The target is a deazaflavin-dependent oxidoreductase (nitroreductase family) from Pseudonocardia.

Target sequence: MAARKTGTPPRWLKPMNRVLMGVQRLGLGMKELPVLTVPGRRSGEPRYTPVSVLHLDGQRYLLVGYPGADWGRNARAAGRGTLSVGRTAEPVRLIELDAQAALPVLREWPVAFEQGAGMMRDAGVVEAVTPEAFEKIAGVCPVFRIEADPGPAGTDR

Starting minibinder sequence: PSPFEEFYDTVEAVINGEKSLEDLKEAHKEFYKRVFGYPASEEEAERALERIADALERLERKLKQ

Folding the sequences together gives this model.
Amino acid sequence: MAARKTGTPPRWLKPMNRVLMGVQRLGLGMKELPVLTVPGRRSGEPRYTPVSVLHLDGQRYLLVGYPGADWGRNARAAGRGTLSVGRTAEPVRLIELDAQAALPVLREWPVAFEQGAGMMRDAGVVEAVTPEAFEKIAGVCPVFRIEADPGPAGTDR
Amino acid sequence: PSPFEEFYDTVEAVINGEKSLEDLKEAHKEFYKRVFGYPASEEEAERALERIADALERLERKLKQ
């Protein structure tokens, strides 16, 4: 498969994201292909990233599988974004978890997203597609909890 | 044929009016399933995906006319 990479995403990942975004913009997205939109931290322009959303114990989570990835840095800086699935667009808050709080999410990630976890292994981010290997990236790969965000005006639910 | 070539050909067929957007949706599902099991070098995958992305962008522009 791919040679070990020192935590950087595969070079083909960017064009894969372009493909997925093209599919989404054509209205062809599967119900399970969420797209996160956050402003770029320097440009302010919207940046669109296909993401995997883990549902665990009634909460929703994102993992930045490549610690240097721009979308993770933008999400951290903004603390907010829009989560789009199909034609629905939900404003969200993105709450970064500390390393301890991230452990249950990281243990479940390789179970829920075996293929994506395999890509992280091939890139050298984790040693194996196992809960134990994923625990080791707590505090290295950001994990965000997704919460509904009714808006900056303080509008109640 | 590789999953990259099959998906690219479907995008081109939709651009040419020979297949529907529903056909493209089904092709995308098969592409996604197959691409992660397909042995390709990083460079080959990068180039193939760039071609597909460009074709999807062309299709999007055509449909916006």

Every structure and binding effect described here is computed, not measured.

## Step 1: V35T

V35T leaves predicted affinity about the same, so the starting design remains the parent. Binder Val35, in helix 2, rests against target Met16, which the similarly sized but more polar threonine only grazes. Binder Tyr32 and Phe36 also lose contact with target Leu20 and Trp12, respectively, at no apparent cost.

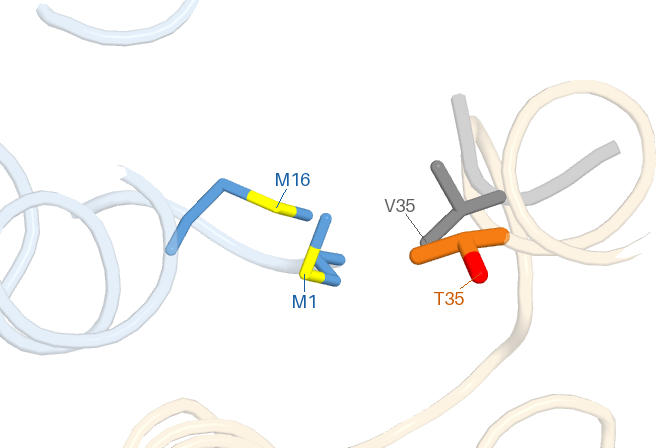
V35T near target Met1 and Met16, with the old side chain gray, the new one orange and target residues blue. Dashes in these pictures mark polar contacts in a single prediction; a bond that most other predictions lack is treated as absent in the text.

## Step 2: K29M+F36M

K29M+F36M comes out far behind in the prediction, and the binder cannot be placed reliably. Of these helix 2 residues, Lys29 has no steady partner, while Phe36 lies against target Trp12 and Met119. Losing that aromatic ring is the likelier cause, though neither substitution is tested alone.

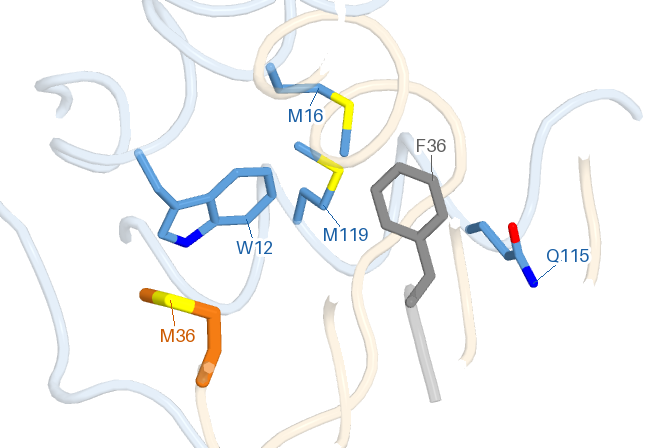
F36M laid onto the parent's pose, with target Trp12, Met16, Gln115 and Met119.

## Step 3: L49M

With L49M, predicted affinity increases, and this variant becomes the parent. Binder Leu49, in helix 3, contacts target Trp12, Pro15, Met16 and Val19. Methionine keeps Pro15 and Met16 but trades the others for target Met1, while binder Phe31 and Tyr32 lose their contacts with target Met16 and Leu20. The longer, unbranched side chain may help accommodate the target's N-terminus while keeping the patch hydrophobic.

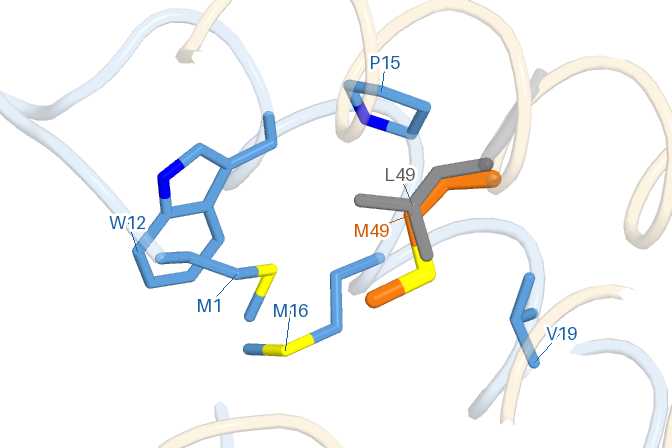
L49M among target Met1, Trp12, Pro15, Met16 and Val19.

## Step 4: E46D

E46D sharply decreases predicted affinity and is dropped. Binder Glu46, in helix 3, forms a salt bridge with target Arg11 and lies against both Arg11 and Trp12. The variant has no dependable binding mode. Aspartate keeps the charge but is one methylene shorter, which suggests that reach matters here.

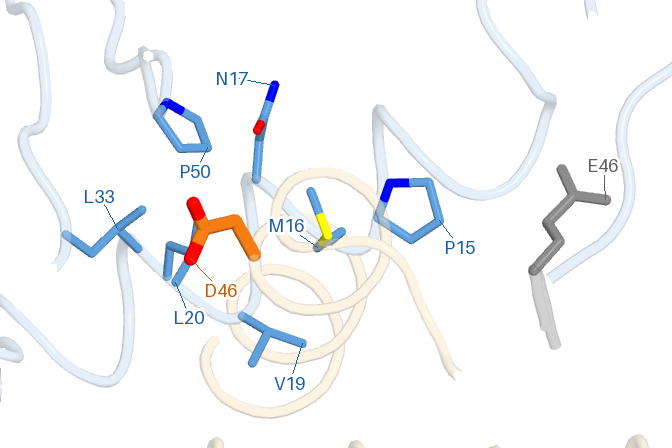
E46D superimposed on the parent's pose, with target residues including Pro15, Met16, Val19 and Leu20.

## Step 5: Y38M

Y38M falls far behind the parent in the prediction. Binder Tyr38, in the loop between helices 2 and 3, makes a backbone-to-backbone hydrogen bond with target Met1. With methionine, the position has no lasting contact and the binder shifts. Since the bond uses only main-chain atoms, the ring probably acts indirectly, perhaps by shaping the loop.

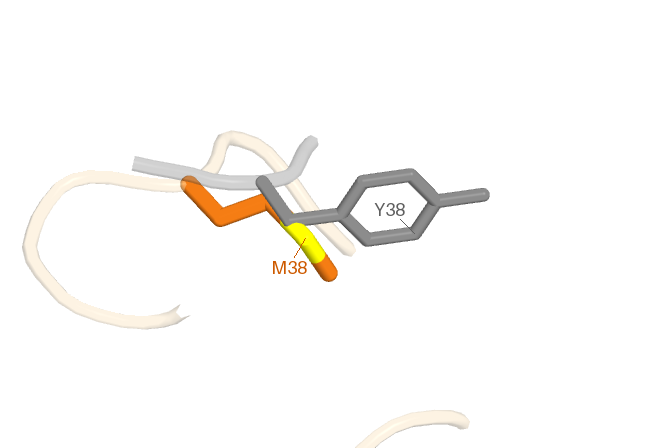
Y38M with the old binder laid onto the new pose and no target residue near enough to draw.

## Step 6: F7N+L63Y

Predicted affinity decreases steeply for F7N+L63Y, which yields no trustworthy complex. Binder Phe7, in helix 1, only brushes target Val19 and Val23, and binder Leu63, in helix 3, just reaches target Leu26. Such faint contacts do not explain the loss. A polar asparagine might disturb the binder's own core, but the tyrosine could also be responsible.

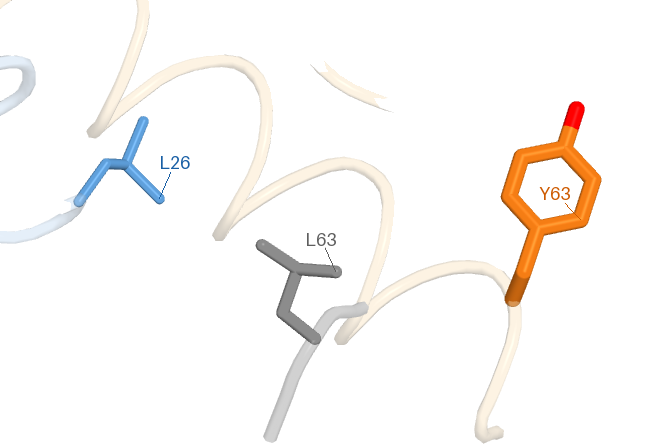
L63Y overlaid on the parent's pose beside target Leu26.

## Step 7: L24F+E42Y

The prediction puts L24F+E42Y far behind. In helix 2, Phe24 keeps leucine's contact with target Leu28 and adds Val23. In helix 3, Glu42 forms a salt bridge with target Arg4, touches Pro10 and hydrogen-bonds to the Arg11 backbone, whereas tyrosine simply leans on target Trp12. Losing those polar interactions plausibly outweighs the added hydrophobic contact, although the two effects are not separated.

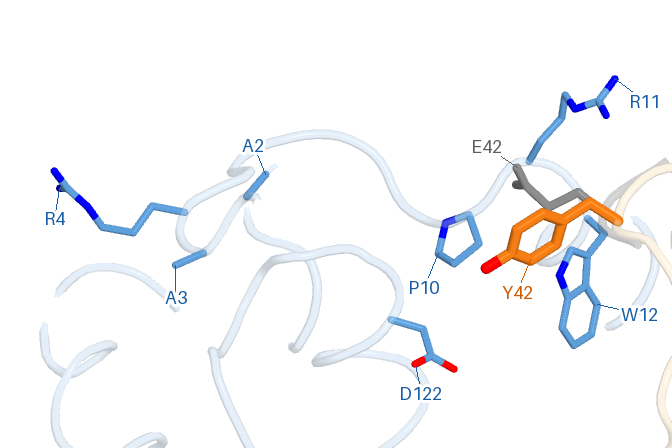
E42Y with nearby target residues, including Arg4, Pro10, Arg11 and Trp12.

## Step 8: E42G+A53L

E42G+A53L brings a large decrease in predicted affinity, and the binder's placement becomes uncertain. Glycine removes the carboxylate that engages target Arg4 and Arg11 and may loosen helix 3. Leucine adds bulk where binder Ala53 meets target Arg18. Both replacements of Glu42 fare poorly, which hints at its importance, but each comes with a second substitution.

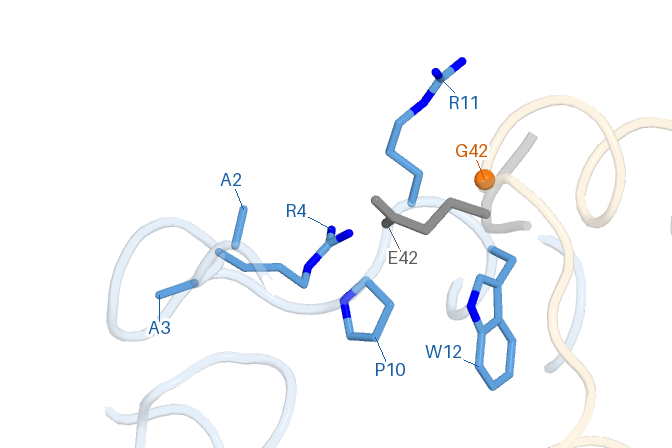
E42G shown with target residues including Arg4, Pro10, Arg11 and Trp12.

## Step 9: G37S+E60Y

G37S+E60Y comes out ahead in the prediction, and both substitutions join L49M in the parent. Binder position 37, at the end of helix 2, only skims target Met1 before and after. In helix 3, Tyr60 gives up glutamate's salt bridge with target Arg25 but lies against both Arg25 and Leu26. A ring suits their aliphatic surfaces and may explain the gain, though serine could contribute by restraining the backbone.

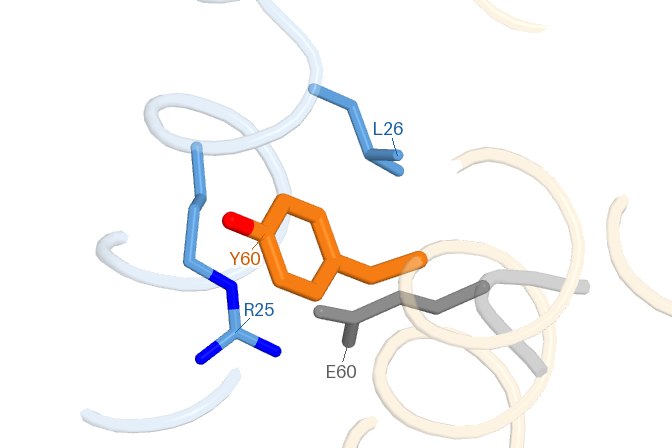
E60Y beside target Arg25 and Leu26.

## Step 10: A45G+L56F

With A45G+L56F, both in helix 3, predicted affinity decreases and the parent stays. Binder Ala45 sits against target Met1 and Trp12, while glycine retains only a trace of the Trp12 contact. Phe56 extends leucine's footprint from target Val19 and Val23 to Gly22 and Leu26. However, binder Val35 loses its contact with target Met1, and Phe36 its hydrogen bond there, so a looser hold on the N-terminus may outweigh the added surface.

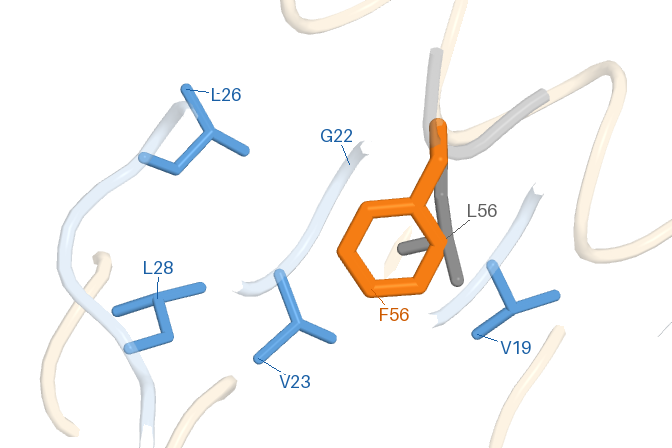
L56F among target Val19, Gly22, Val23, Leu26 and Leu28.

## Step 11: Y38I

Y38I trails the parent by a wide margin in the prediction. The loop's backbone hydrogen bond to target Met1 fades to a marginal contact, and binder Val35 and Phe36 also let go of Met1. New helix 3 contacts with target Val19 and Gly22 do not compensate. As with Y38M, a hydrophobic side chain alone seems unable to do tyrosine's job.

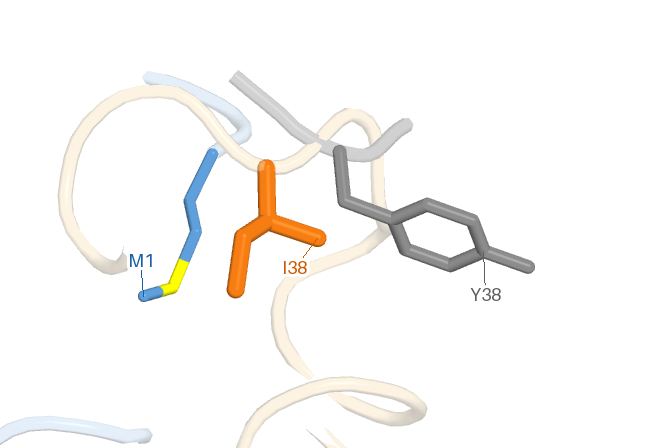
Y38I next to target Met1.

## Step 12: D54E

D54E comes out about level in the prediction and is not kept. Binder Asp54, in helix 3, forms a salt bridge with target Arg18, which the longer glutamate hardly engages. That bridge therefore appears to contribute little.

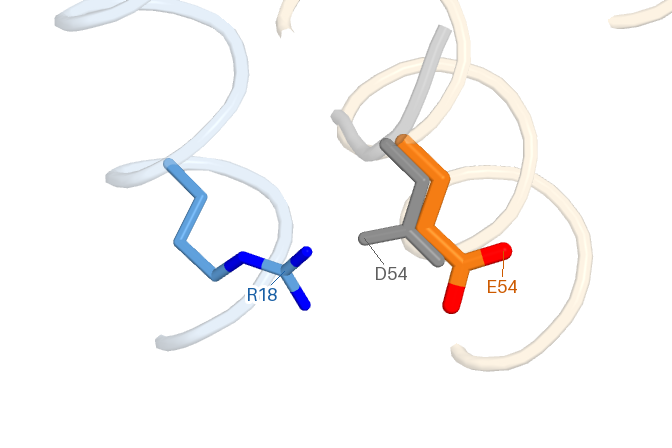
D54E next to target Arg18.

## Step 13: F36I+A45E

For F36I+A45E, predicted affinity decreases greatly, with no reliable bound arrangement. In the parent, Phe36 contacts target Met1, Met16, Gln115 and Met119 and shares a backbone hydrogen bond with Met1, while Ala45 fits against target Met1 and Trp12. Isoleucine may underfill the ring's space, and glutamate may force a charge into a tight nonpolar site. Either could account for the result.

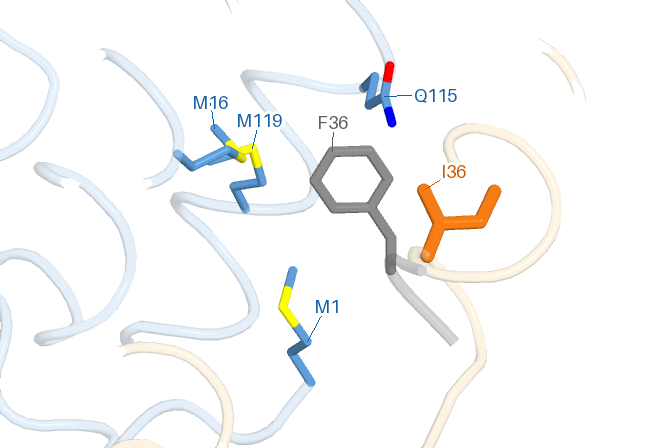
F36I placed on the parent's pose, with target Met1, Met16, Gln115 and Met119.

## Step 14: H28Y+E50W

H28Y+E50W increases predicted affinity, and both are carried forward. In helix 2, Tyr28 contacts target Val23 just as histidine does. In helix 3, Glu50 meets only target Pro15, but tryptophan spreads across Lys14, Pro15 and Arg18. Binder Ala53 and Asp54 lose their interactions with Arg18, and Glu42 loses contact with target Trp12. An indole suits proline and long cationic side chains, making E50W the likelier contributor, although it is not tested alone.

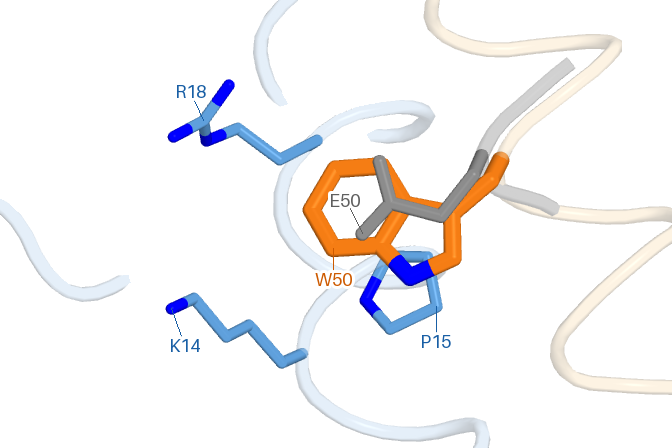
E50W with target Lys14, Pro15 and Arg18.

## Step 15: K25F+L63Y

K25F+L63Y lands far behind in the prediction. Binder Lys25, in helix 2, only grazes target Leu28, whereas phenylalanine settles against Leu28 and Gly29. Tyr63 loses leucine's faint contact with target Leu26. These changes do not account for so large a drop. L63Y also appears in step 6, which makes it a suspect without proving the case.

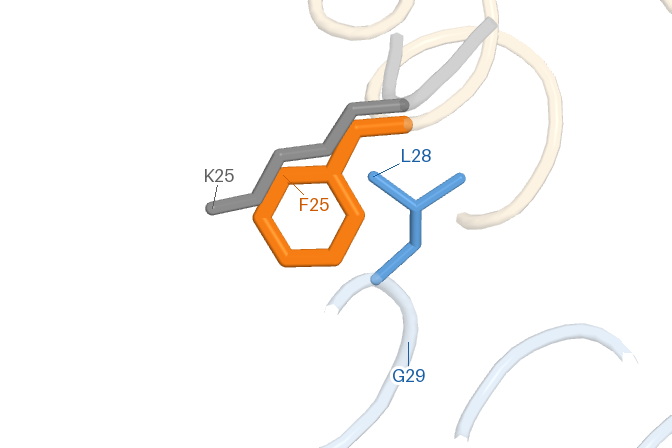
K25F beside target Leu28 and Gly29.

## Step 16: K25R

K25R makes no clear difference to predicted affinity, so the parent keeps lysine. Arginine sits more fully against target Leu28 and hydrogen-bonds to the backbone of target Gly27, and binder Glu42 gains contact with target Arg4. The cost of ordering and desolvating arginine may offset these additions.

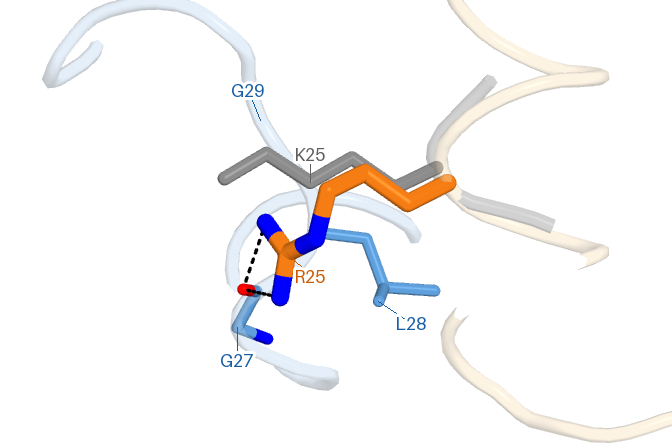
K25R beside target Gly27, Leu28 and Gly29.

## The resulting design

The best design is the one from step 14, carrying H28Y+G37S+L49M+E50W+E60Y. It comes out far ahead of the start in the prediction, with a confidently modelled interface.

Final sequence: PSPFEEFYDTVEAVINGEKSLEDLKEAYKEFYKRVFSYPASEEEAERAMWRIADALERLYRKLKQ

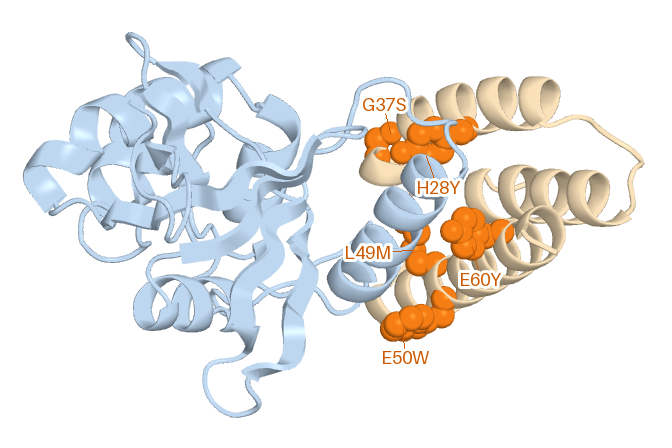
The whole final complex, with the target pale blue, the binder pale orange and side chains that differ from the start as orange spheres.

## What this target wants

The predictions favor a binder that holds the target's N-terminus while covering the hydrophobic face from Trp12 to Leu28. The backbones of binder Phe36, Tyr38 and Ala40 hydrogen-bond to target Met1 and Ala2, and binder Phe4, Val35, Phe36, Ala45 and Met49 surround Met1. Single substitutions support tyrosine at binder position 38, methionine at 49 and glutamate at 46, facing target Arg11. Paired substitutions suggest, less firmly, an aromatic ring at 36, glutamate at 42 and alanine at 45.

Farther along, the favored design sets nonpolar Leu24, Ile52, Leu56 and Leu59 against target Val19, Val23, Leu26 and Leu28, with Tyr28 also on Val23. Binder Trp50 and Tyr60 offer aromatic faces to target Arg18 and Arg25, and binder Glu57 pairs with Arg25.

The predictions argue against shortening binder Glu46 or putting methionine or isoleucine at 38, and cast doubt on tyrosine at 63. Above all, they disfavor gaining hydrophobic contact elsewhere at the expense of the interactions with target Met1, Arg4 and Arg11.